Student: The target is the plasmid stabilization protein from Azospirillaceae, perhaps one domain of it: MNYSVAPLVLDDLDEIYAYVEDIEDENGADVVIDDLYNAFAKISSSPGMGHRRQDLTDHDVFFWTALKRYAVVYRKTSPIAIVRVIPWRRMEPVLLTAAGGFRI
The binder is a nanobody, numbered straight along its chain, and its starting sequence is: QVQLVESGGGLVQPGGSLRLSCAASGFNVRFYVMAWFRQAPGKEREGVSWLAAAGDSTTYVDSVKDRFTISRHNANNTVYLQMNMLKPEDTAIYYCAAFAGNYNVRSPEAYDYWGQGTQVTVSS

Structure prediction before any mutation:
């Protein structure tokens, strides 16, 4: 239940919201955001359930798939730090160079 | 520019009602824990009510439970506090606050953004 949300995640969520709203409607977008926040809570309760992706980044971050399509990227800090939320179809290493304070 | 602006405070008799508004600009209220705090003269600022990010989950301190209701209207980017059955002990400056996280939400130190406050006075 203890997590923080990095500033970039708010931009990620805005982008996801806008996309889902355009494809479905406001209710569909609200449901997706609610489910992502439920995933954040689940990760904070069981932070070991994610996995590393050394092919994407050398940073000390973990990946969990939410809704079968979104990579929730987090650090195992206290509290757990949610650093990005990126659709897997758009995932690429350059997105992770700015994630979650790696570039202060 | 991030801004929180409270309104709706005033003088009301015991047993009366008020509805506080917190209009947000510069960020989306649905992505933040939104909270109301209050500070009575000579006392520390204390939490009153919390609205979780994204959902409709709400929490209240025991002293206002069943009398106060926090809500969010996403289209207006506004958070409300409906206050019913007001008591003299509810007299305080009420502050709206926002936090992009889910830890220490009861602590004022967790909150990134604050309004300037609105005075609520409950008196005969």
């Amino acid at each position: 239940m203890n997590y923080s949300v990095a500033p970039l995640v708010l931009d990620d969520l805005d982008e996801i919201y806008a996309y889902v709203e355009d494809i479905e409607d406001e209710n569909g977008a609200d449901v997706v955001i609610d489910d992502l926040y439920n995933a954040f809570a689940k990760i904070s309760s069981s932070p070991g359930m994610g996995h590393r992706r050394q092919d994407l980044t050398d940073h000390d971050v973990f990946f969990w798939t939410a809704l079968k399509r979104y990579a929730v990227v987090y650090r195992k800090t206290s509290p757990i730090a949610i650093v990005r939320v990126i659709p897997w179809r758009r995932m690429e290493p350059v997105l992770l160079t700015a994630a979650g304070g790696f570039r202060i | 520019q991030v801004q929180l602006v409270e309104s709706g405070g005033g003088l009301v008799q015991p047993g009366g009602s008020l509805r506080l508004s917190c209009a947000a600009s510069g960020f989306n209220v649905r992505f933040y824990v939104m909270a109301w705090f209050r500070q009575a003269p000579g006392k520390e600022r204390e939490g009153v009510s919390w609205l979780a990010a994204a959902g409709d989950s709400t929490t209240y301190v025991d002293s206002v439970k069943d009398r106060f209701t926090i809500s969010r209207h996403n289209a207006n980017n506004t958070v409300y506090l409906q206050m019913n059955m007001l008591k003299p002990e509810d007299t305080a400056i009420y502050y709206c606050a926002a936090f992009a996280g889910n830890y220490n939400v009861r602590s004022p130190e967790a909150y990134d953004y604050w309004g300037q406050g609105t005075q609520v006075t409950v008196s005969s």
Where do the two meet?

Tutor: All three binder loops take part. In CDR1, Arg30 pairs with the target's Asp30 and hydrogen-bonds to its Tyr17, Phe31 lies against Leu13, Asp14 and Ile33, and Tyr32 covers Leu10. In CDR2, Ala53 and Ala54 sit by the target's Tyr37. In CDR3, Asn102 and Tyr103 run along the target's first few residues. The structures and the binding effects are both computed, and either could be wrong.

Student: Take Ala53Val/Asn102Val first, one substitution in CDR2 and one in CDR3. What happens?

Tutor: A predicted loss, so the parent sequence stays as it is. In the parent, Ala53 touches Tyr37, while Asn102 hydrogen-bonds through its side chain to the backbone of Met1 and pairs backbone to backbone with Tyr3. The mutant has no reliable modelled pose. Valine's side chain can't hydrogen-bond, which probably hurts at 102, but the two changes aren't separated.

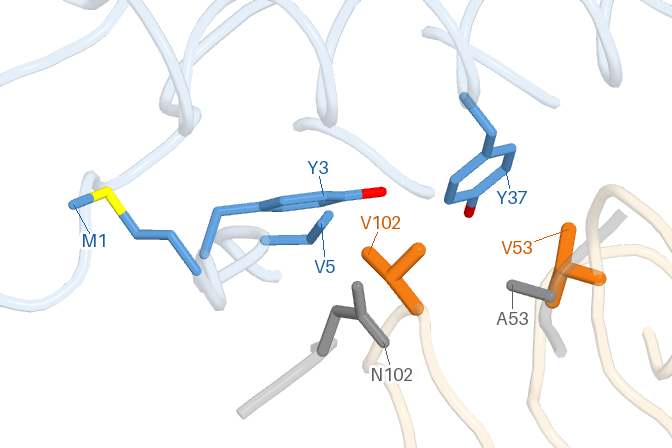
Ala53Val and Asn102Val near the target's Met1, Tyr3, Val5 and Tyr37, with the old side chains gray, the new ones orange and the target's residues blue. Each close-up shows one of several predicted models, with close polar atoms joined by dashes; the discussion ignores those that don't recur across predictions.

Student: Next is Phe31Tyr/Gly101Ser, in CDR1 and CDR3. Does adding two hydroxyls matter?

Tutor: The modelled interaction gets stronger, and both substitutions join the parent sequence. Tyr31 keeps Phe31's contacts with Leu13, Asp14 and Ile33 and adds a hydrogen bond to Asp14. Ser101 now rests on Ser4 and bonds to the backbone of Val5, where Gly101 made only glancing contact. Arg30 loses its hydrogen bond to Tyr17. The likely benefit is new polar contact at little cost in packing, though the share of each change is unknown.

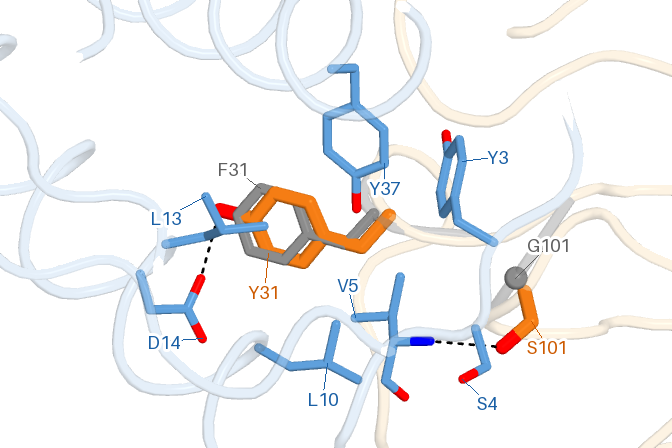
Phe31Tyr and Gly101Ser beside the target's Tyr3, Ser4, Val5, Leu10, Leu13, Asp14 and Tyr37.

Student: What about Phe27Lys/Ser101Asp? That puts a positive charge in CDR1 and a negative one in CDR3.

Tutor: There is a large predicted gain, and both are carried forward. Phe27 had no steady contact with the target; Lys27 forms salt bridges with Asp11 and Asp14 and lies against Leu10. Asp101 keeps the contacts Ser101 had, with Ser4 and the backbone of Val5. Opposite charges offer a plausible reason at 27, while the contacts don't show what the aspartate adds.

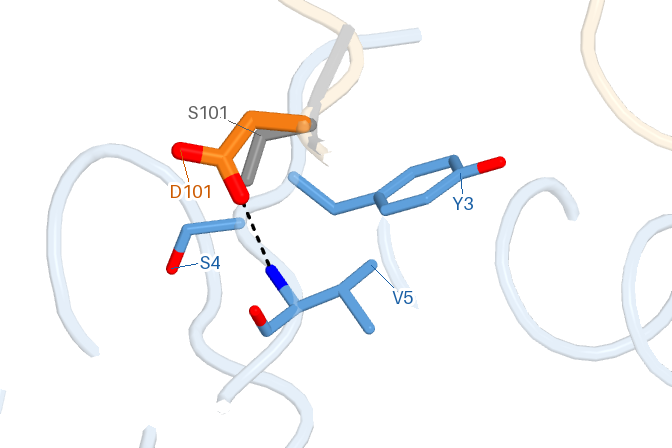
Ser101Asp near the target's Tyr3, Ser4 and Val5.

Student: Now Tyr31Arg/Asn102Met. Could arginine use the acidic residues near 31?

Tutor: Not according to the prediction: the loss is large and the parent sequence stands. Tyr31 touches Leu10, Leu13, Asp14 and Tyr37, and Asn102 holds Met1 and Tyr3. No dependable pose emerges for the mutant. Arginine brings charge but no aromatic ring, which may suit this partly greasy spot poorly; methionine may contribute to the loss too.

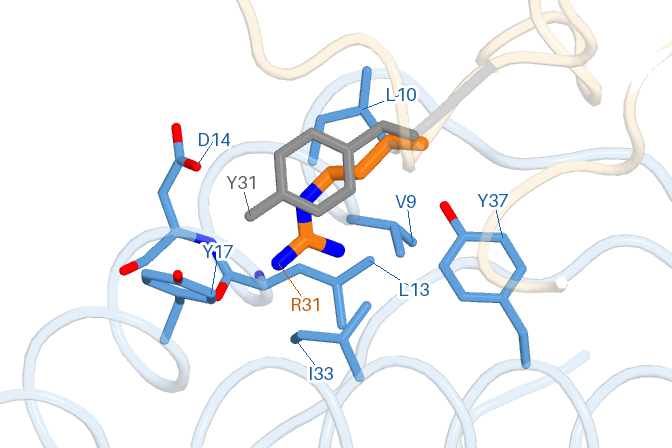
Tyr31Arg laid onto the parent's pose, with the target's Val9, Leu10, Leu13, Asp14, Tyr17, Ile33 and Tyr37.

Student: Suppose Lys27Phe/Tyr31Phe restores the starting residues at both CDR1 positions, leaving Asp101 in place?

Tutor: The modelled interaction gets much weaker, so neither reversal is kept. Phe27 has no steady contact, and the salt bridges to Asp11 and Asp14 vanish. Phe31 still packs on Leu13, Asp14 and Ile33, but its side chain can't hydrogen-bond to Asp14. Losing those polar links probably accounts for the drop, in a proportion the pair can't reveal.

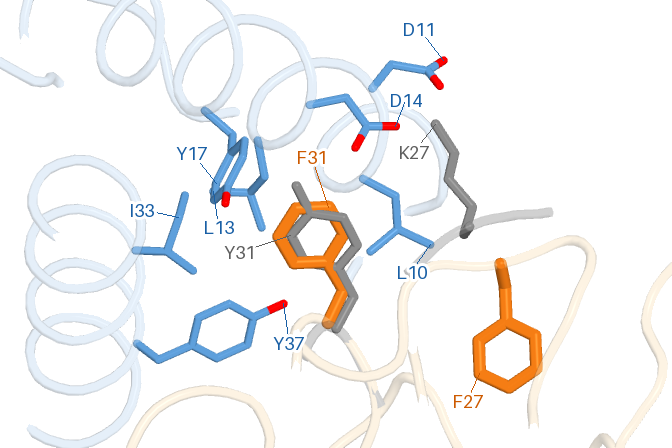
Lys27Phe and Tyr31Phe facing the target's Leu10, Asp11, Leu13, Asp14, Tyr17, Ile33 and Tyr37.

Student: In CDR3, how does Asn102Gly/Tyr103Lys fare?

Tutor: Badly: a large predicted loss, with the parent sequence unchanged. Asn102 had its bonds to Met1 and Tyr3, and Tyr103 lay against Asn2, Ser4 and Pro79. The mutant's pose is too uncertain to read contacts from. Glycine has no side chain to replace asparagine's, a likely part of the problem.

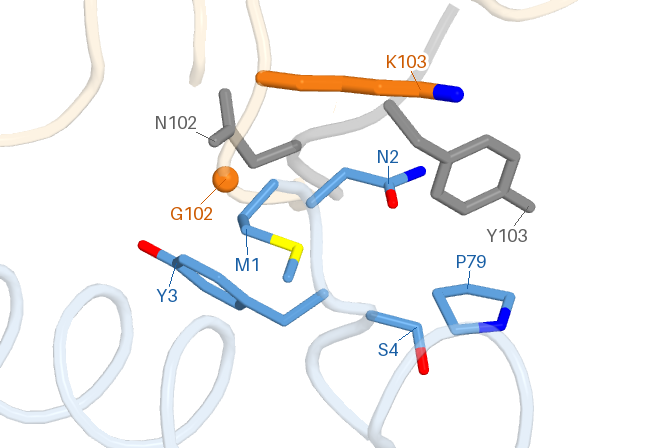
Asn102Gly and Tyr103Lys by the target's Met1, Asn2, Tyr3, Ser4 and Pro79.

Student: And Tyr32Asn/Ala53Ile, which shrinks a CDR1 side chain and enlarges a CDR2 one?

Tutor: Again the predicted loss is large, and nothing carries over. Tyr32 covers Leu10 and Ala53 touches Tyr37, but neither contact can be confirmed in the mutant, whose placement is unsure. Asparagine is small and polar, so it is probably a weaker partner for Leu10. Isoleucine's role stays open.

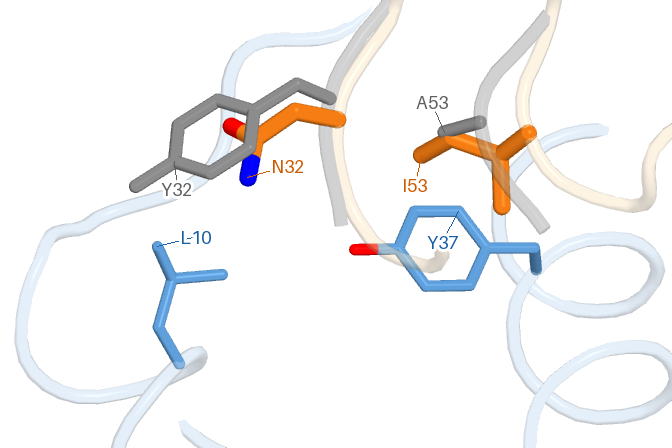
Tyr32Asn and Ala53Ile laid onto the parent's pose, with the target's Leu10 and Tyr37.

Student: Then try isoleucine beside a different partner: Ala53Ile/Ala54Ser, both in CDR2.

Tutor: This mutant shows a predicted loss, plain rather than large, and the parent sequence is retained. Ile53 still packs on Tyr37. Ser54 also touches Tyr37, but meets Asp34 where Ala54 met Ile33. These contacts are so similar that they don't really explain the result.

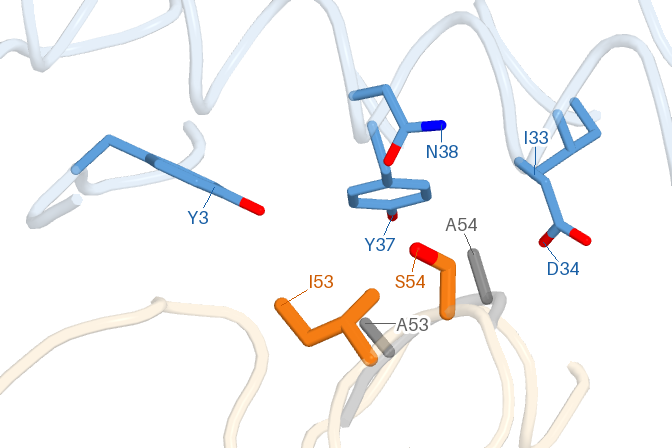
Ala53Ile and Ala54Ser near the target's Tyr3, Ile33, Asp34, Tyr37 and Asn38.

Student: What does Arg30Glu/Tyr31Gln do in CDR1?

Tutor: It weakens the modelled interaction greatly, so both substitutions are dropped. Arg30 has a salt bridge with Asp30 and a hydrogen bond to Tyr17; Tyr31 has its packing and its bond to Asp14. The model finds no trustworthy pose once they change. Glutamate would set a negative charge near the target's Asp30, a probable source of repulsion, and glutamine lacks tyrosine's ring.

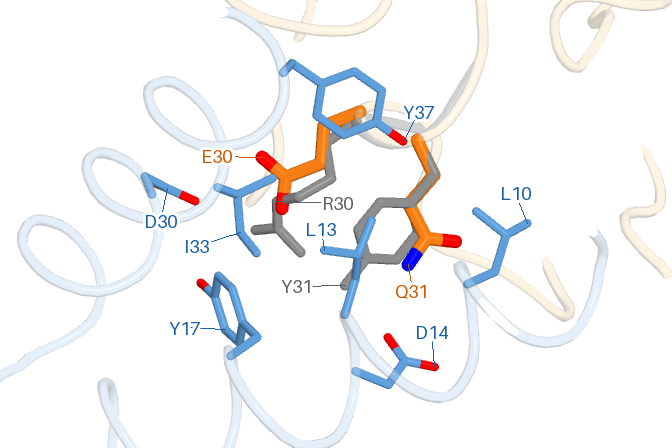
Arg30Glu and Tyr31Gln laid onto the parent's pose, with the target's Leu10, Leu13, Asp14, Tyr17, Asp30, Ile33 and Tyr37.

Student: Could greasy side chains do better there, as in Lys27Leu/Arg30Leu?

Tutor: The prediction says no, by a wide margin, and the parent sequence holds. Lys27 pairs with Asp11 and Asp14, and Arg30 with Asp30. Leucine can form no salt bridge at either position, which probably matters beside so many aspartates. The mutant's own pose is unclear.

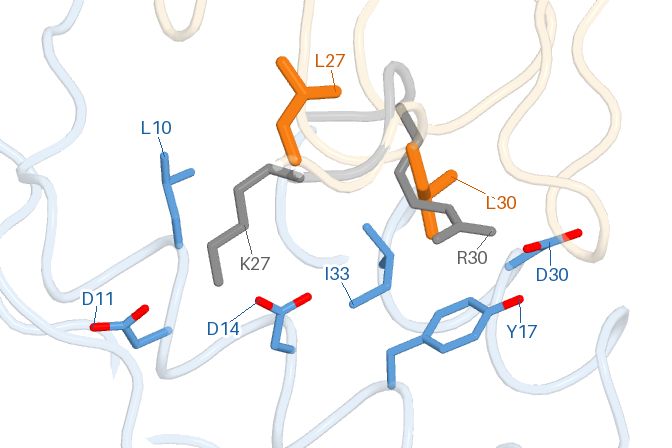
Lys27Leu and Arg30Leu near the target's Leu10, Asp11, Asp14, Tyr17, Asp30 and Ile33.

Student: Next comes Ala54Gly/Tyr103Ile, trimming CDR2 and swapping an aromatic residue in CDR3.

Tutor: Here there is a predicted gain, and both enter the parent sequence. Gly54 only grazes Asp34 and Tyr37, whereas Ala54 packed on Ile33 and Tyr37. Ile103 stays against Ser4 and Pro79 and trades Asn2 for Tyr3. Meanwhile Arg30 leaves Tyr17, keeps Asp30, and adds a salt bridge with Asp34 and packing on Ile33. That second acidic partner may be what helps, but which substitution brings it about isn't shown.

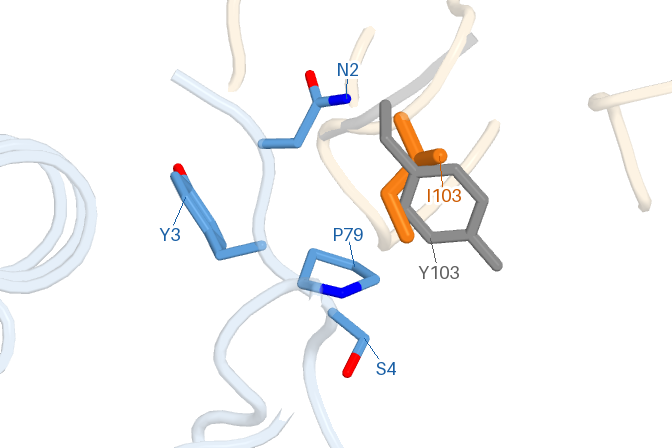
Tyr103Ile by the target's Asn2, Tyr3, Ser4 and Pro79.

Student: Does Asn102Met/Asp112Phe change anything in CDR3?

Tutor: Yes, for the worse: a large predicted loss, and neither is adopted. Asn102 still holds the backbone of Met1 and pairs with Tyr3, while Asp112 has no steady contact with the target. No pose can be trusted for the mutant. Methionine can't make asparagine's hydrogen bond, a likely factor; the effect of phenylalanine is unclear.

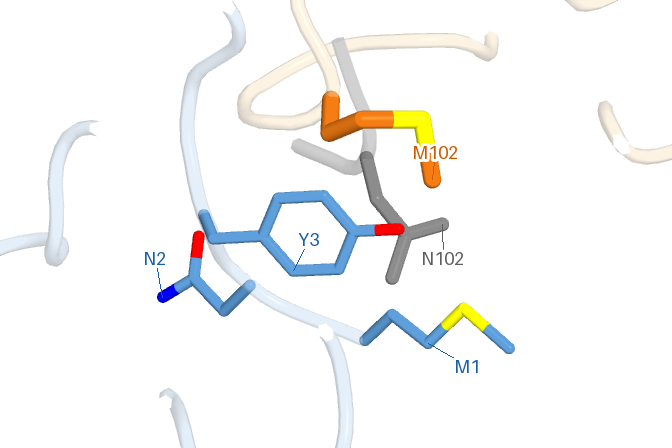
Asn102Met beside the target's Met1, Asn2 and Tyr3.

Student: How about larger side chains in two loops, Ala53Leu/Asp101Tyr?

Tutor: The modelled interaction becomes far weaker, and the parent sequence remains. Ala53 touches Tyr37; Asp101 rests on Ser4 and bonds to the backbone of Val5. With both replaced, the pose is no longer dependable. Both newcomers are much bulkier, so crowding is possible, but the model doesn't show it.

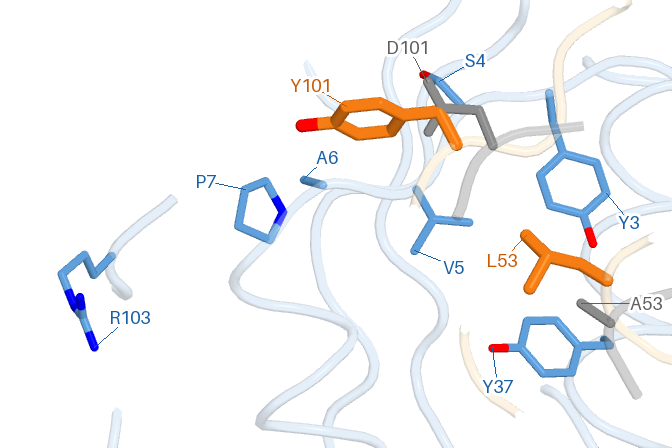
Ala53Leu and Asp101Tyr near the target's Tyr3, Ser4, Val5, Ala6, Pro7, Tyr37 and Arg103.

Student: And Arg30Tyr/Tyr31Thr, which moves the aromatic ring one position along?

Tutor: A large predicted loss follows, so neither is kept. Arg30 now bridges Asp30 and Asp34, and Tyr31 packs on Leu10, Leu13, Asp14 and Ile33 while bonding to Asp14. The mutant lacks a clear pose. Tyrosine at 30 carries no positive charge for those aspartates, and threonine at 31 is small and has no ring; either could be costly.

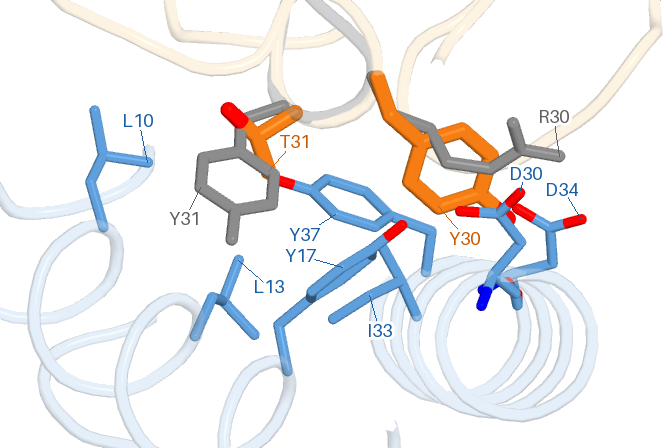
Arg30Tyr and Tyr31Thr laid onto the parent's pose, with the target's Leu10, Leu13, Tyr17, Asp30, Ile33, Asp34 and Tyr37.

Student: What of Tyr31Pro/Gly55Arg?

Tutor: This too is much weaker in the prediction, and the parent sequence stays. Tyr31 has the contacts just described plus a backbone hydrogen bond to Tyr37, and Gly55 makes one to Asp34. Neither set survives in a pose worth trusting. Proline has no backbone N-H and no aromatic ring, so it is probably a poor stand-in, while arginine's share is unknown.

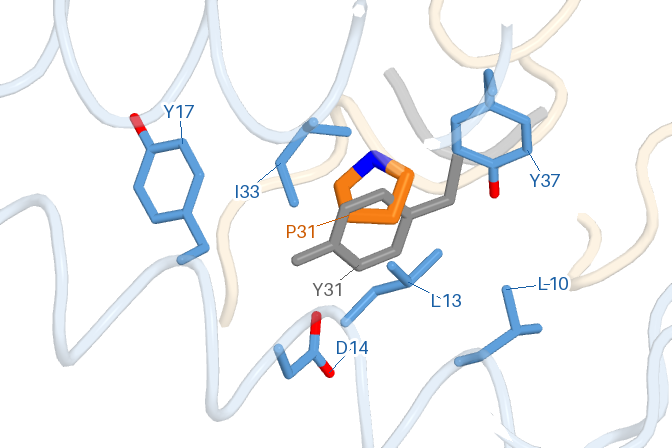
Tyr31Pro near the target's Leu10, Leu13, Asp14, Tyr17, Ile33 and Tyr37.

Student: Asn28Asp/Arg30Ser is also in CDR1. What is its effect?

Tutor: The predicted loss is large, and both are left out. Asn28 merely brushes Tyr17, but Arg30 has its salt bridges with Asp30 and Asp34. Serine is uncharged and can't replace them, the likelier reason given how little Asn28 touches. The model is unsure where the mutant sits.

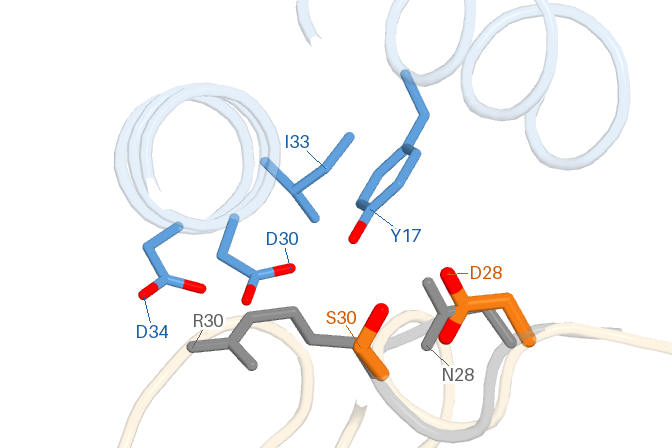
Asn28Asp and Arg30Ser laid onto the parent's pose, with the target's Tyr17, Asp30, Ile33 and Asp34.

Student: And Tyr32Gln/Gly54Tyr?

Tutor: Another large predicted loss, leaving the parent sequence intact. Tyr32 packs on Leu10, and Gly54 only skims Asp34 and Tyr37. The mutant gives no firm pose. Glutamine has no ring to lay on Leu10, and tyrosine is far bulkier than glycine; the pair can't say which matters more.

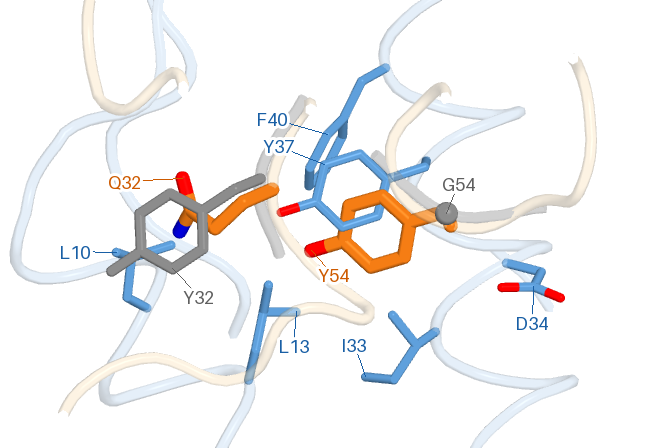
Tyr32Gln and Gly54Tyr laid onto the parent's pose, with the target's Leu10, Leu13, Ile33, Asp34, Tyr37 and Phe40.

Student: So which sequence ends up as the best?

Tutor: The one carrying Phe27Lys, Phe31Tyr, Ala54Gly, Gly101Asp and Tyr103Ile, with a large predicted gain over the start: QVQLVESGGGLVQPGGSLRLSCAASGKNVRYYVMAWFRQAPGKEREGVSWLAAGGDSTTYVDSVKDRFTISRHNANNTVYLQMNMLKPEDTAIYYCAAFADNINVRSPEAYDYWGQGTQVTVSS

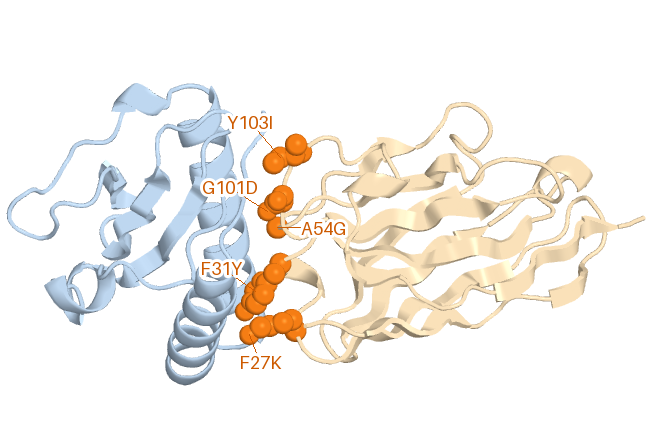
The whole final complex, with the target pale blue, the binder pale orange and the side chains that differ from the start as orange spheres.

Student: What does this target seem to want from a binder?

Tutor: The predictions favor positive charge in CDR1, facing the target's acidic helices. Lys27 pairs with Asp11 and Asp14, and Arg30 with Asp30 and Asp34; every uncharged or negative replacement tried at either position comes with a large loss. Position 31 favors tyrosine, a ring that packs on Leu10, Leu13 and Ile33 plus a polar group for Asp14. Phenylalanine, arginine, glutamine, threonine and proline all fare worse there. Tyr32 is best left to cover Leu10.

In CDR3, keep Asn102 for Met1 and Tyr3, since valine, methionine and glycine all accompany losses. Asp101 suits Ser4 and Val5, and isoleucine at 103 suits Tyr3, Ser4 and Pro79. In CDR2, small residues look safest: alanine at 53 and glycine at 54 and 55.

So avoid removing the positive charges, stripping the ring from 31 or 32, or adding bulk in CDR2. Hold all this with some doubt, because every mutant changes two positions at once, and no single substitution is ever tested alone.